# A nanobody against ComFB, side chain by side chain

A tryptophan on a helix is the most distinctive residue of this site, offering a broad aromatic face among aliphatic and charged neighbors. It belongs to our target, the late competence development protein ComFB from Methylococcaceae. Every structure and binding outcome here is computed, and none is measured.

Target sequence: MSNINNYYERLVVDQLWSMAQKSKEPLPQDFIDDVACLALNRLPACYVRSMVDKSSYITDQAYQEMENAVAEAINQAIEQVRLNPRGQRD

Starting nanobody: QVQLAESGGGLVQAGGSLRLSCAASGRTDDLGFMGWFRQAPGKERDFVAGIRWFGRTKYYADSVKGRFTITRDNYKNTLYLQMDSLKPEDTAVYYCKGVVLNLRPVSGEDVWGQGTLVTVSS

Numbering runs sequentially along each chain rather than by an antibody scheme. Each step mutates the reference, the best nanobody so far, and its mutations carry forward only if it becomes the new reference.

## The helix bearing target Arg10 and Trp17

Step 1 puts isoleucine in place of Leu31 and leucine in place of Phe33, both in CDR1. Predicted affinity turns out about unchanged. Leu33 gains packing against target Trp17, while binder Asp30 loses its salt bridge to target Arg10, so the effects may cancel.

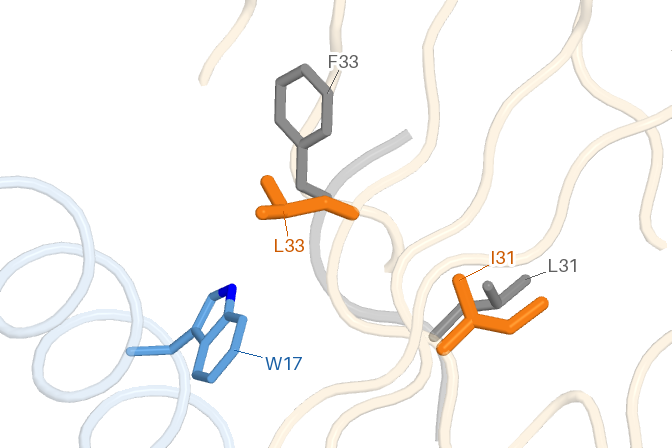
Ile31 and Leu33 near target Trp17, with old side chains gray, new ones orange and target residues blue. Dashes in these pictures mark polar contacts in a single prediction; the description keeps to bonds found in a majority of the models.

Step 2 tries serine in place of Leu31 and tryptophan in place of CDR3's Leu101. The takeaway is that predicted binding deteriorates. No reliable pose emerges. Leu101 fits against target Val13, Asp14 and Trp17, where an indole may be too bulky.

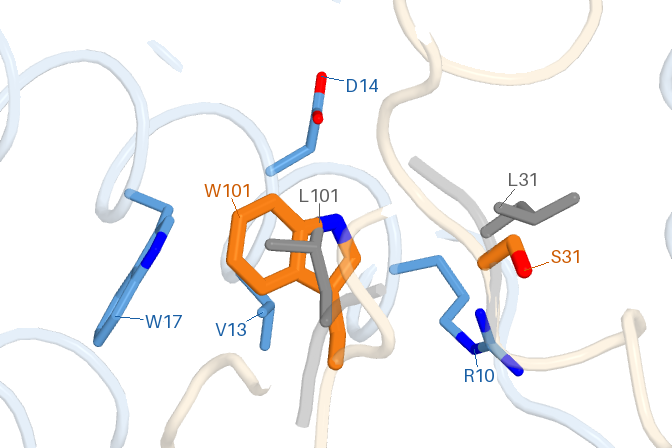
Trp101 and Ser31 with target Arg10, Val13, Asp14 and Trp17.

When step 3 introduces isoleucine in place of Asp30, serine in place of Phe54 and threonine in place of Pro105, predicted binding improves. In CDR2, Ser54 trades the ring's packing on target Met51, Val52 and Ser55 for a hydrogen bond to target Tyr63. Thr105 makes a backbone hydrogen bond with target Gln29, and Ile30 gives up the salt bridge. Binder Phe33 now reaches target Trp17, and binder Trp53 meets target Tyr7 and Arg10. The credit cannot be divided, and all three mutations enter the new reference.

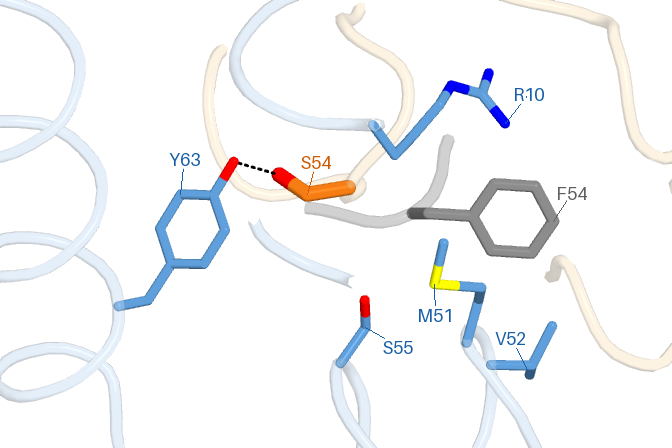
Serine replacing Phe54, with target Met51, Val52, Ser55 and Tyr63.

In step 4, proline in place of Asp29 and arginine in place of Leu101 are predicted to be very harmful. The placement becomes uncertain. Proline may distort a backbone that hydrogen-bonds to target Arg10, and arginine brings charge to a nonpolar contact with target Trp17.

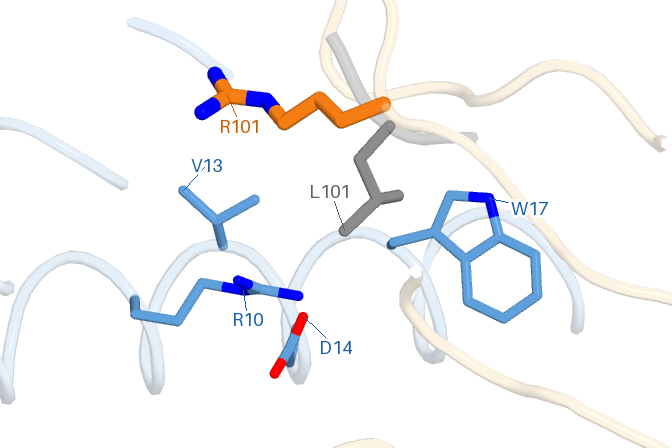
Arg101, laid onto the reference pose, near target Val13, Asp14 and Trp17.

## The hydrophobic patch and its polar edges

Step 5, with leucine in place of Phe33, threonine in place of Arg104 and isoleucine in place of Val106, appears strongly detrimental to predicted binding. No dependable pose results. Val106 nestles against target Val13, Leu16, Trp17 and Ile32, where isoleucine might crowd. Arg104 has no steady contact, so its part is unexplained.

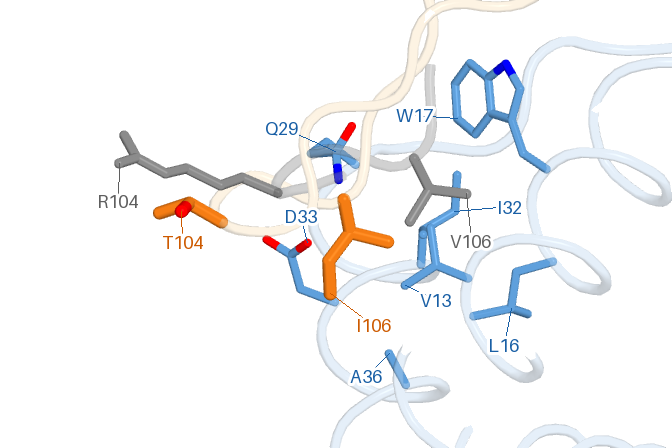
Ile106 and Thr104 with target Val13, Leu16, Trp17 and Ile32.

Step 6 places aspartate in place of Phe33, glycine in place of Arg56 and arginine in place of Thr105. Predicted affinity turns out far lower, with no settled pose. Glycine cannot reproduce Arg56's salt bridge to target Asp60 or its hydrogen bonds to the target backbone at Ser55 and Ile58. Aspartate is also an unlikely partner for target Trp17.

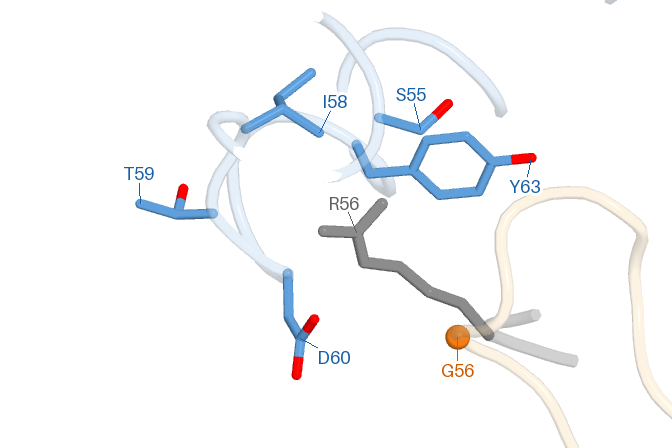
Glycine replacing Arg56, with target Ser55, Ile58, Asp60 and Tyr63.

For step 7, glutamine in place of Leu31 and isoleucine in place of Val106, the computed verdict is that binding deteriorates. Gln31 preserves the backbone hydrogen bond to target Arg10. Ile106 keeps most of the patch but loses target Trp17, suggesting that the extra carbon fits awkwardly.

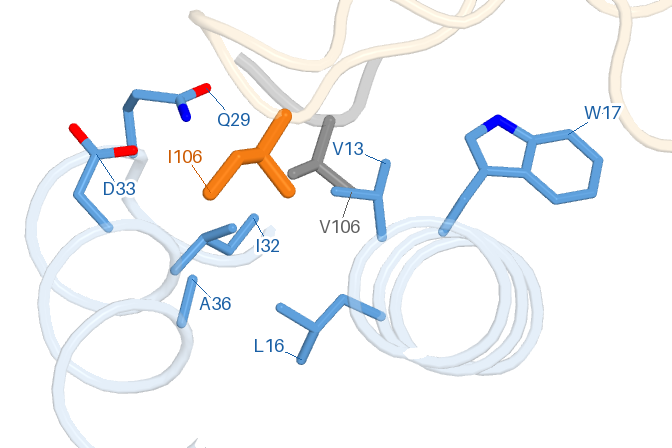
Ile106 with target Val13, Leu16, Trp17 and Ile32.

When step 8 introduces serine in place of Phe33 and isoleucine in place of Leu101, predicted binding declines sharply. Both positions leave target Trp17, as does binder Val106, and Ile101 settles on target Val13 instead. Uncovering the indole plausibly explains the drop.

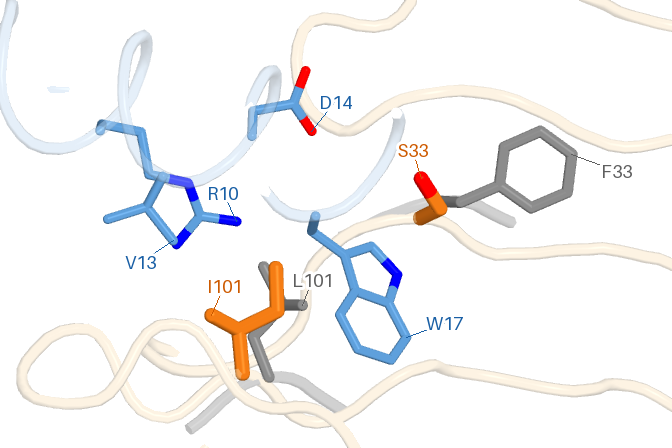
Ile101 and Ser33 with target Val13, Asp14 and Trp17.

In step 9, isoleucine in place of Leu103, lysine in place of Thr105 and aspartate in place of Gly108 are harmful in the prediction. Position 103 shifts from target Arg10 to Glu9 and Val13. Asp108 meets target Trp17 as binder Val106 leaves it, probably a poor exchange of hydrocarbon for charge.

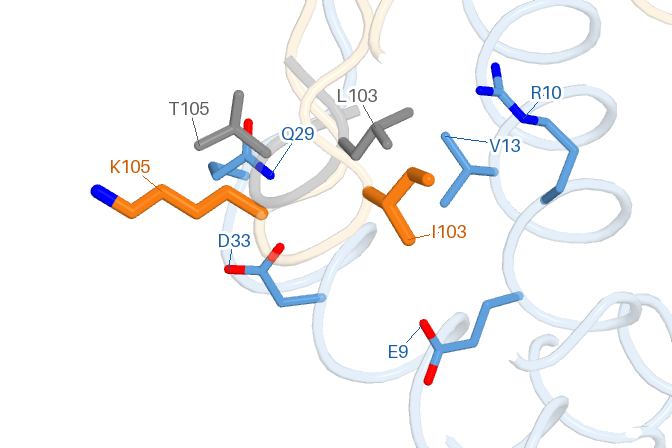
Ile103 and Lys105 with target Glu9, Arg10, Val13 and Gln29.

## Backbone hydrogen bonds and the CDR2 side

Step 10, with alanine in place of Leu31, glutamine in place of Arg56 and proline in place of Val106, appears very detrimental to modelled binding. The pose is unresolved. Glutamine lacks the charge to pair with target Asp60, and proline may bend CDR3 away from its patch.

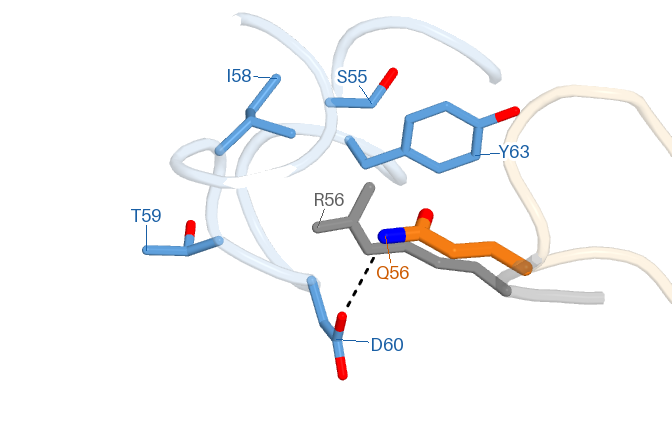
Gln56 with target Ser55, Ile58, Asp60 and Tyr63.

Step 11 has methionine in place of Leu31, serine in place of Gly32 and isoleucine in place of Thr105. Predicted affinity turns out much lower. Yet the backbone hydrogen bonds to target Arg10 and Gln29 survive, and Ser32 adds a hydrogen bond to target Asp14. Binder Trp53 slips off target Leu11, but the contacts hardly explain so large a fall.

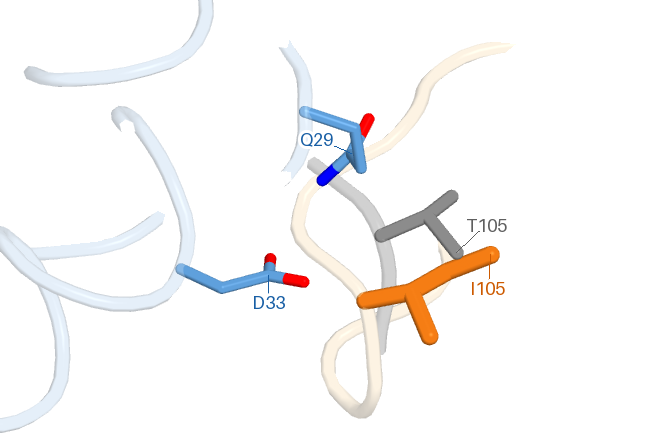
Ile105 with target Gln29 and Asp33.

For step 12, tyrosine in place of Phe33 and threonine in place of Ser54, the takeaway is that predicted binding holds steady. Both preserve the old chemistry: a ring against target Trp17 and a hydroxyl for target Tyr63.

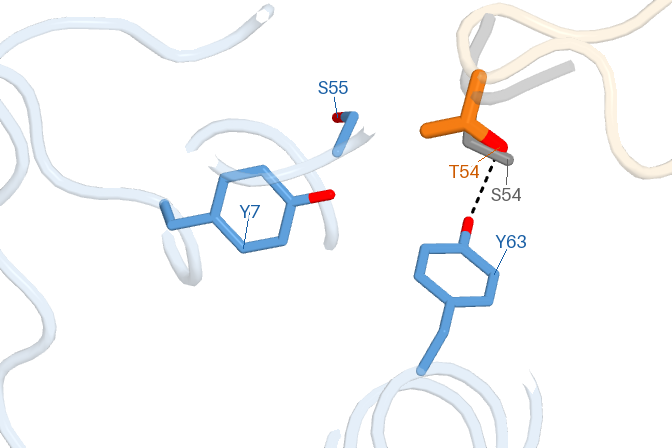
Thr54 with target Tyr7, Ser55 and Tyr63.

When step 13 introduces tyrosine in place of Arg52, isoleucine in place of Val99 and tyrosine in place of Gly108, predicted binding declines steeply. No convincing pose is found. Tyr52 cannot form arginine's salt bridge to target Glu67, and the other two mutations add bulk beside target Trp17.

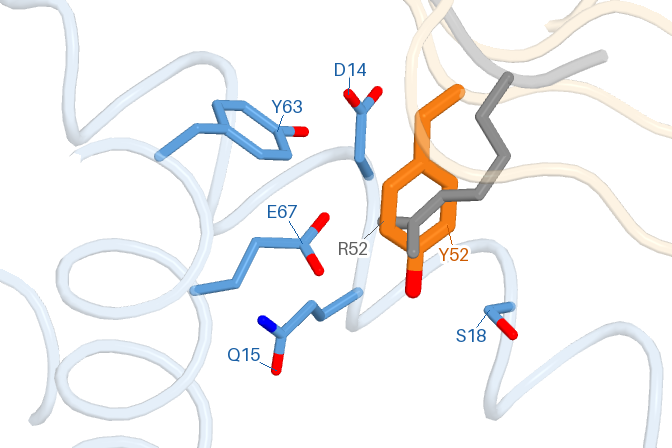
Tyr52 with target Asp14, Ser18, Tyr63 and Glu67.

In step 14, methionine in place of Gly32, valine in place of Leu101 and isoleucine in place of Thr105 are expected to do binding great harm. Met32 lies across target Arg10, Val13 and Asp14, while binder residues 31 and 105 lose their backbone hydrogen bonds. Val101, like Ile101 earlier, trades target Trp17 for Val13, hinting that branching near the backbone suits this position badly.

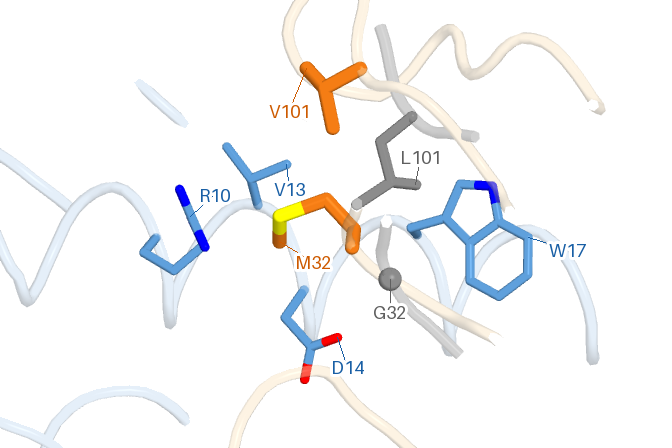
Val101 and Met32 with target Arg10, Val13, Asp14 and Trp17.

## Where CDR2 and CDR3 meet the helices

Step 15, with phenylalanine in place of Ser54 and serine in place of Thr57, appears beneficial to predicted binding. The restored ring covers target Arg10, Met51, Val52 and Ser55, displacing binder Trp53 from its contacts, it seems. Ser57 only grazes the target, while binder Arg52 gains contacts with target Asp14 and Ser18. This becomes the reference, a reminder that step 3 never showed serine itself to be preferable at 54.

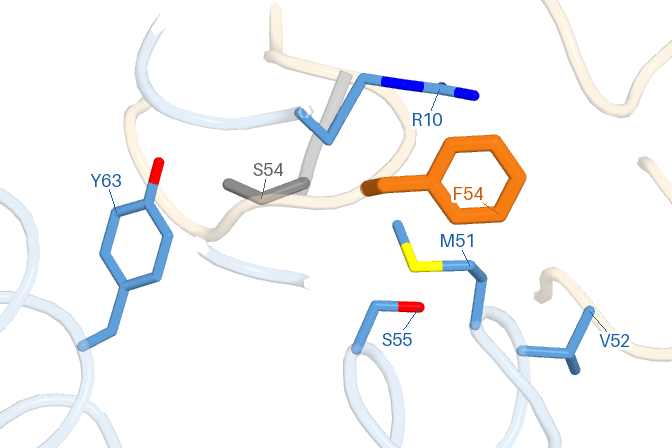
Phenylalanine replacing Ser54, with target Arg10, Met51, Val52 and Ser55.

Step 16 puts glycine in place of Arg56, alanine in place of Val106 and arginine in place of Gly108. Predicted affinity turns out far lower, and the pose is unreliable. The salt bridge to target Asp60 again loses its binder half, and a long charged chain replaces a glycine beside target Trp17.

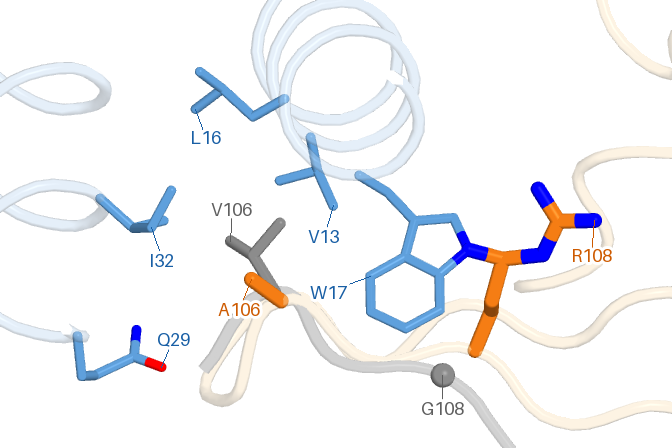
Ala106 and Arg108 with target Val13, Leu16, Trp17 and Ile32.

For step 17, leucine in place of Phe33, isoleucine in place of Val99 and alanine in place of Val106, the prediction is that binding improves. Leu33 and Ile99 both keep hold of target Trp17. Ala106 merely brushes the patch, and binder Thr105 adds packing against target Gln29. Each mutation has appeared in a much poorer variant, so context evidently matters; perhaps these sizes fit together better around the indole. All three join the new reference.

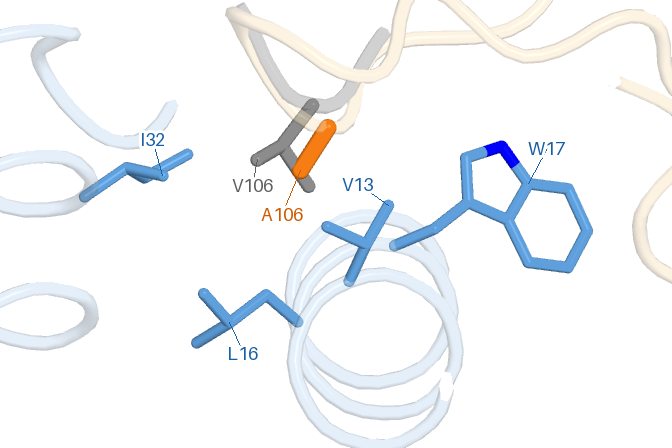
Ala106 with target Val13, Leu16, Trp17 and Ile32.

When step 18 introduces serine in place of Arg52, glutamate in place of Arg56 and glycine in place of Ser57, predicted binding declines greatly. No trustworthy pose remains. Both arginines disappear from an acidic surface, Glu56 probably repels target Asp60, and glycine cannot make the hydrogen bond that Ser57 now forms with target Glu67.

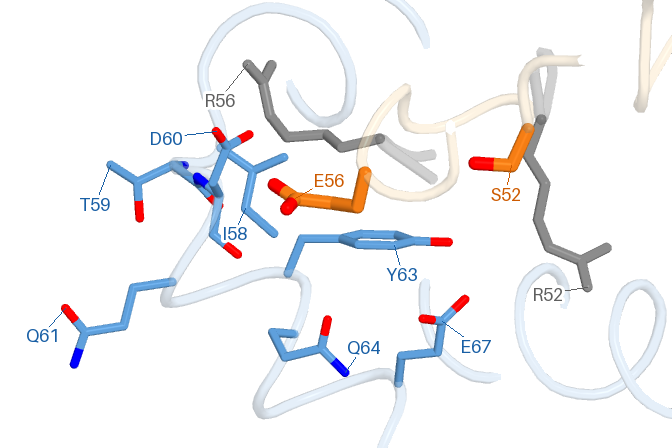
Glu56 and Ser52, laid onto the reference pose, near target Asp60, Tyr63 and Glu67.

## What the site asks of a binder

The best design overall comes from step 17. Its interface is modelled confidently, and it is predicted to bind far better than the start.

Final nanobody: QVQLAESGGGLVQAGGSLRLSCAASGRTDILGLMGWFRQAPGKERDFVAGIRWFGRSKYYADSVKGRFTITRDNYKNTLYLQMDSLKPEDTAVYYCKGIVLNLRTASGEDVWGQGTLVTVSS

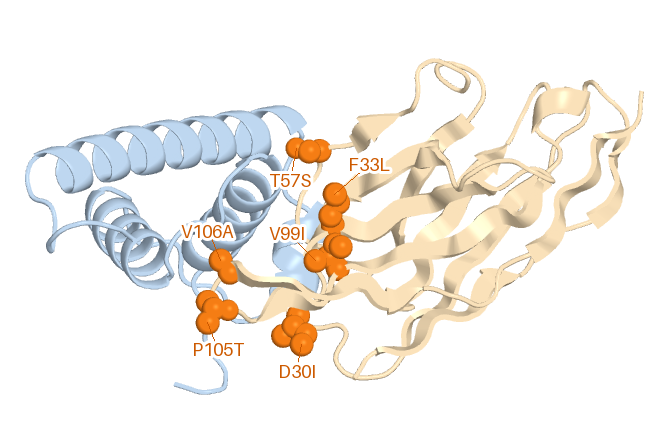
The final complex, with the target pale blue, the binder pale orange and side chains differing from the start as orange spheres.

The predictions favor surrounding target Trp17 with nonpolar side chains: binder Leu33, Ile99 and especially Leu101, with a small residue at 106. They favor Phe54 against target Met51 and Val52, Arg52 near target Asp14 and Ser18, Arg56 paired with target Asp60, and Ser57 facing target Glu67. Binder residues 29, 31 and 105 anchor the loops through backbone hydrogen bonds to target Arg10 and Gln29. Framework residues Arg72, Asn74 and Tyr75, never mutated, hold target Val52, Asp53 and Ser55.

The predictions disfavor replacing Leu101 or either CDR2 arginine, putting small polar residues at 33, and enlarging Gly32 or Gly108. Since every step combines mutations, these warnings are inferences from patterns rather than isolated effects.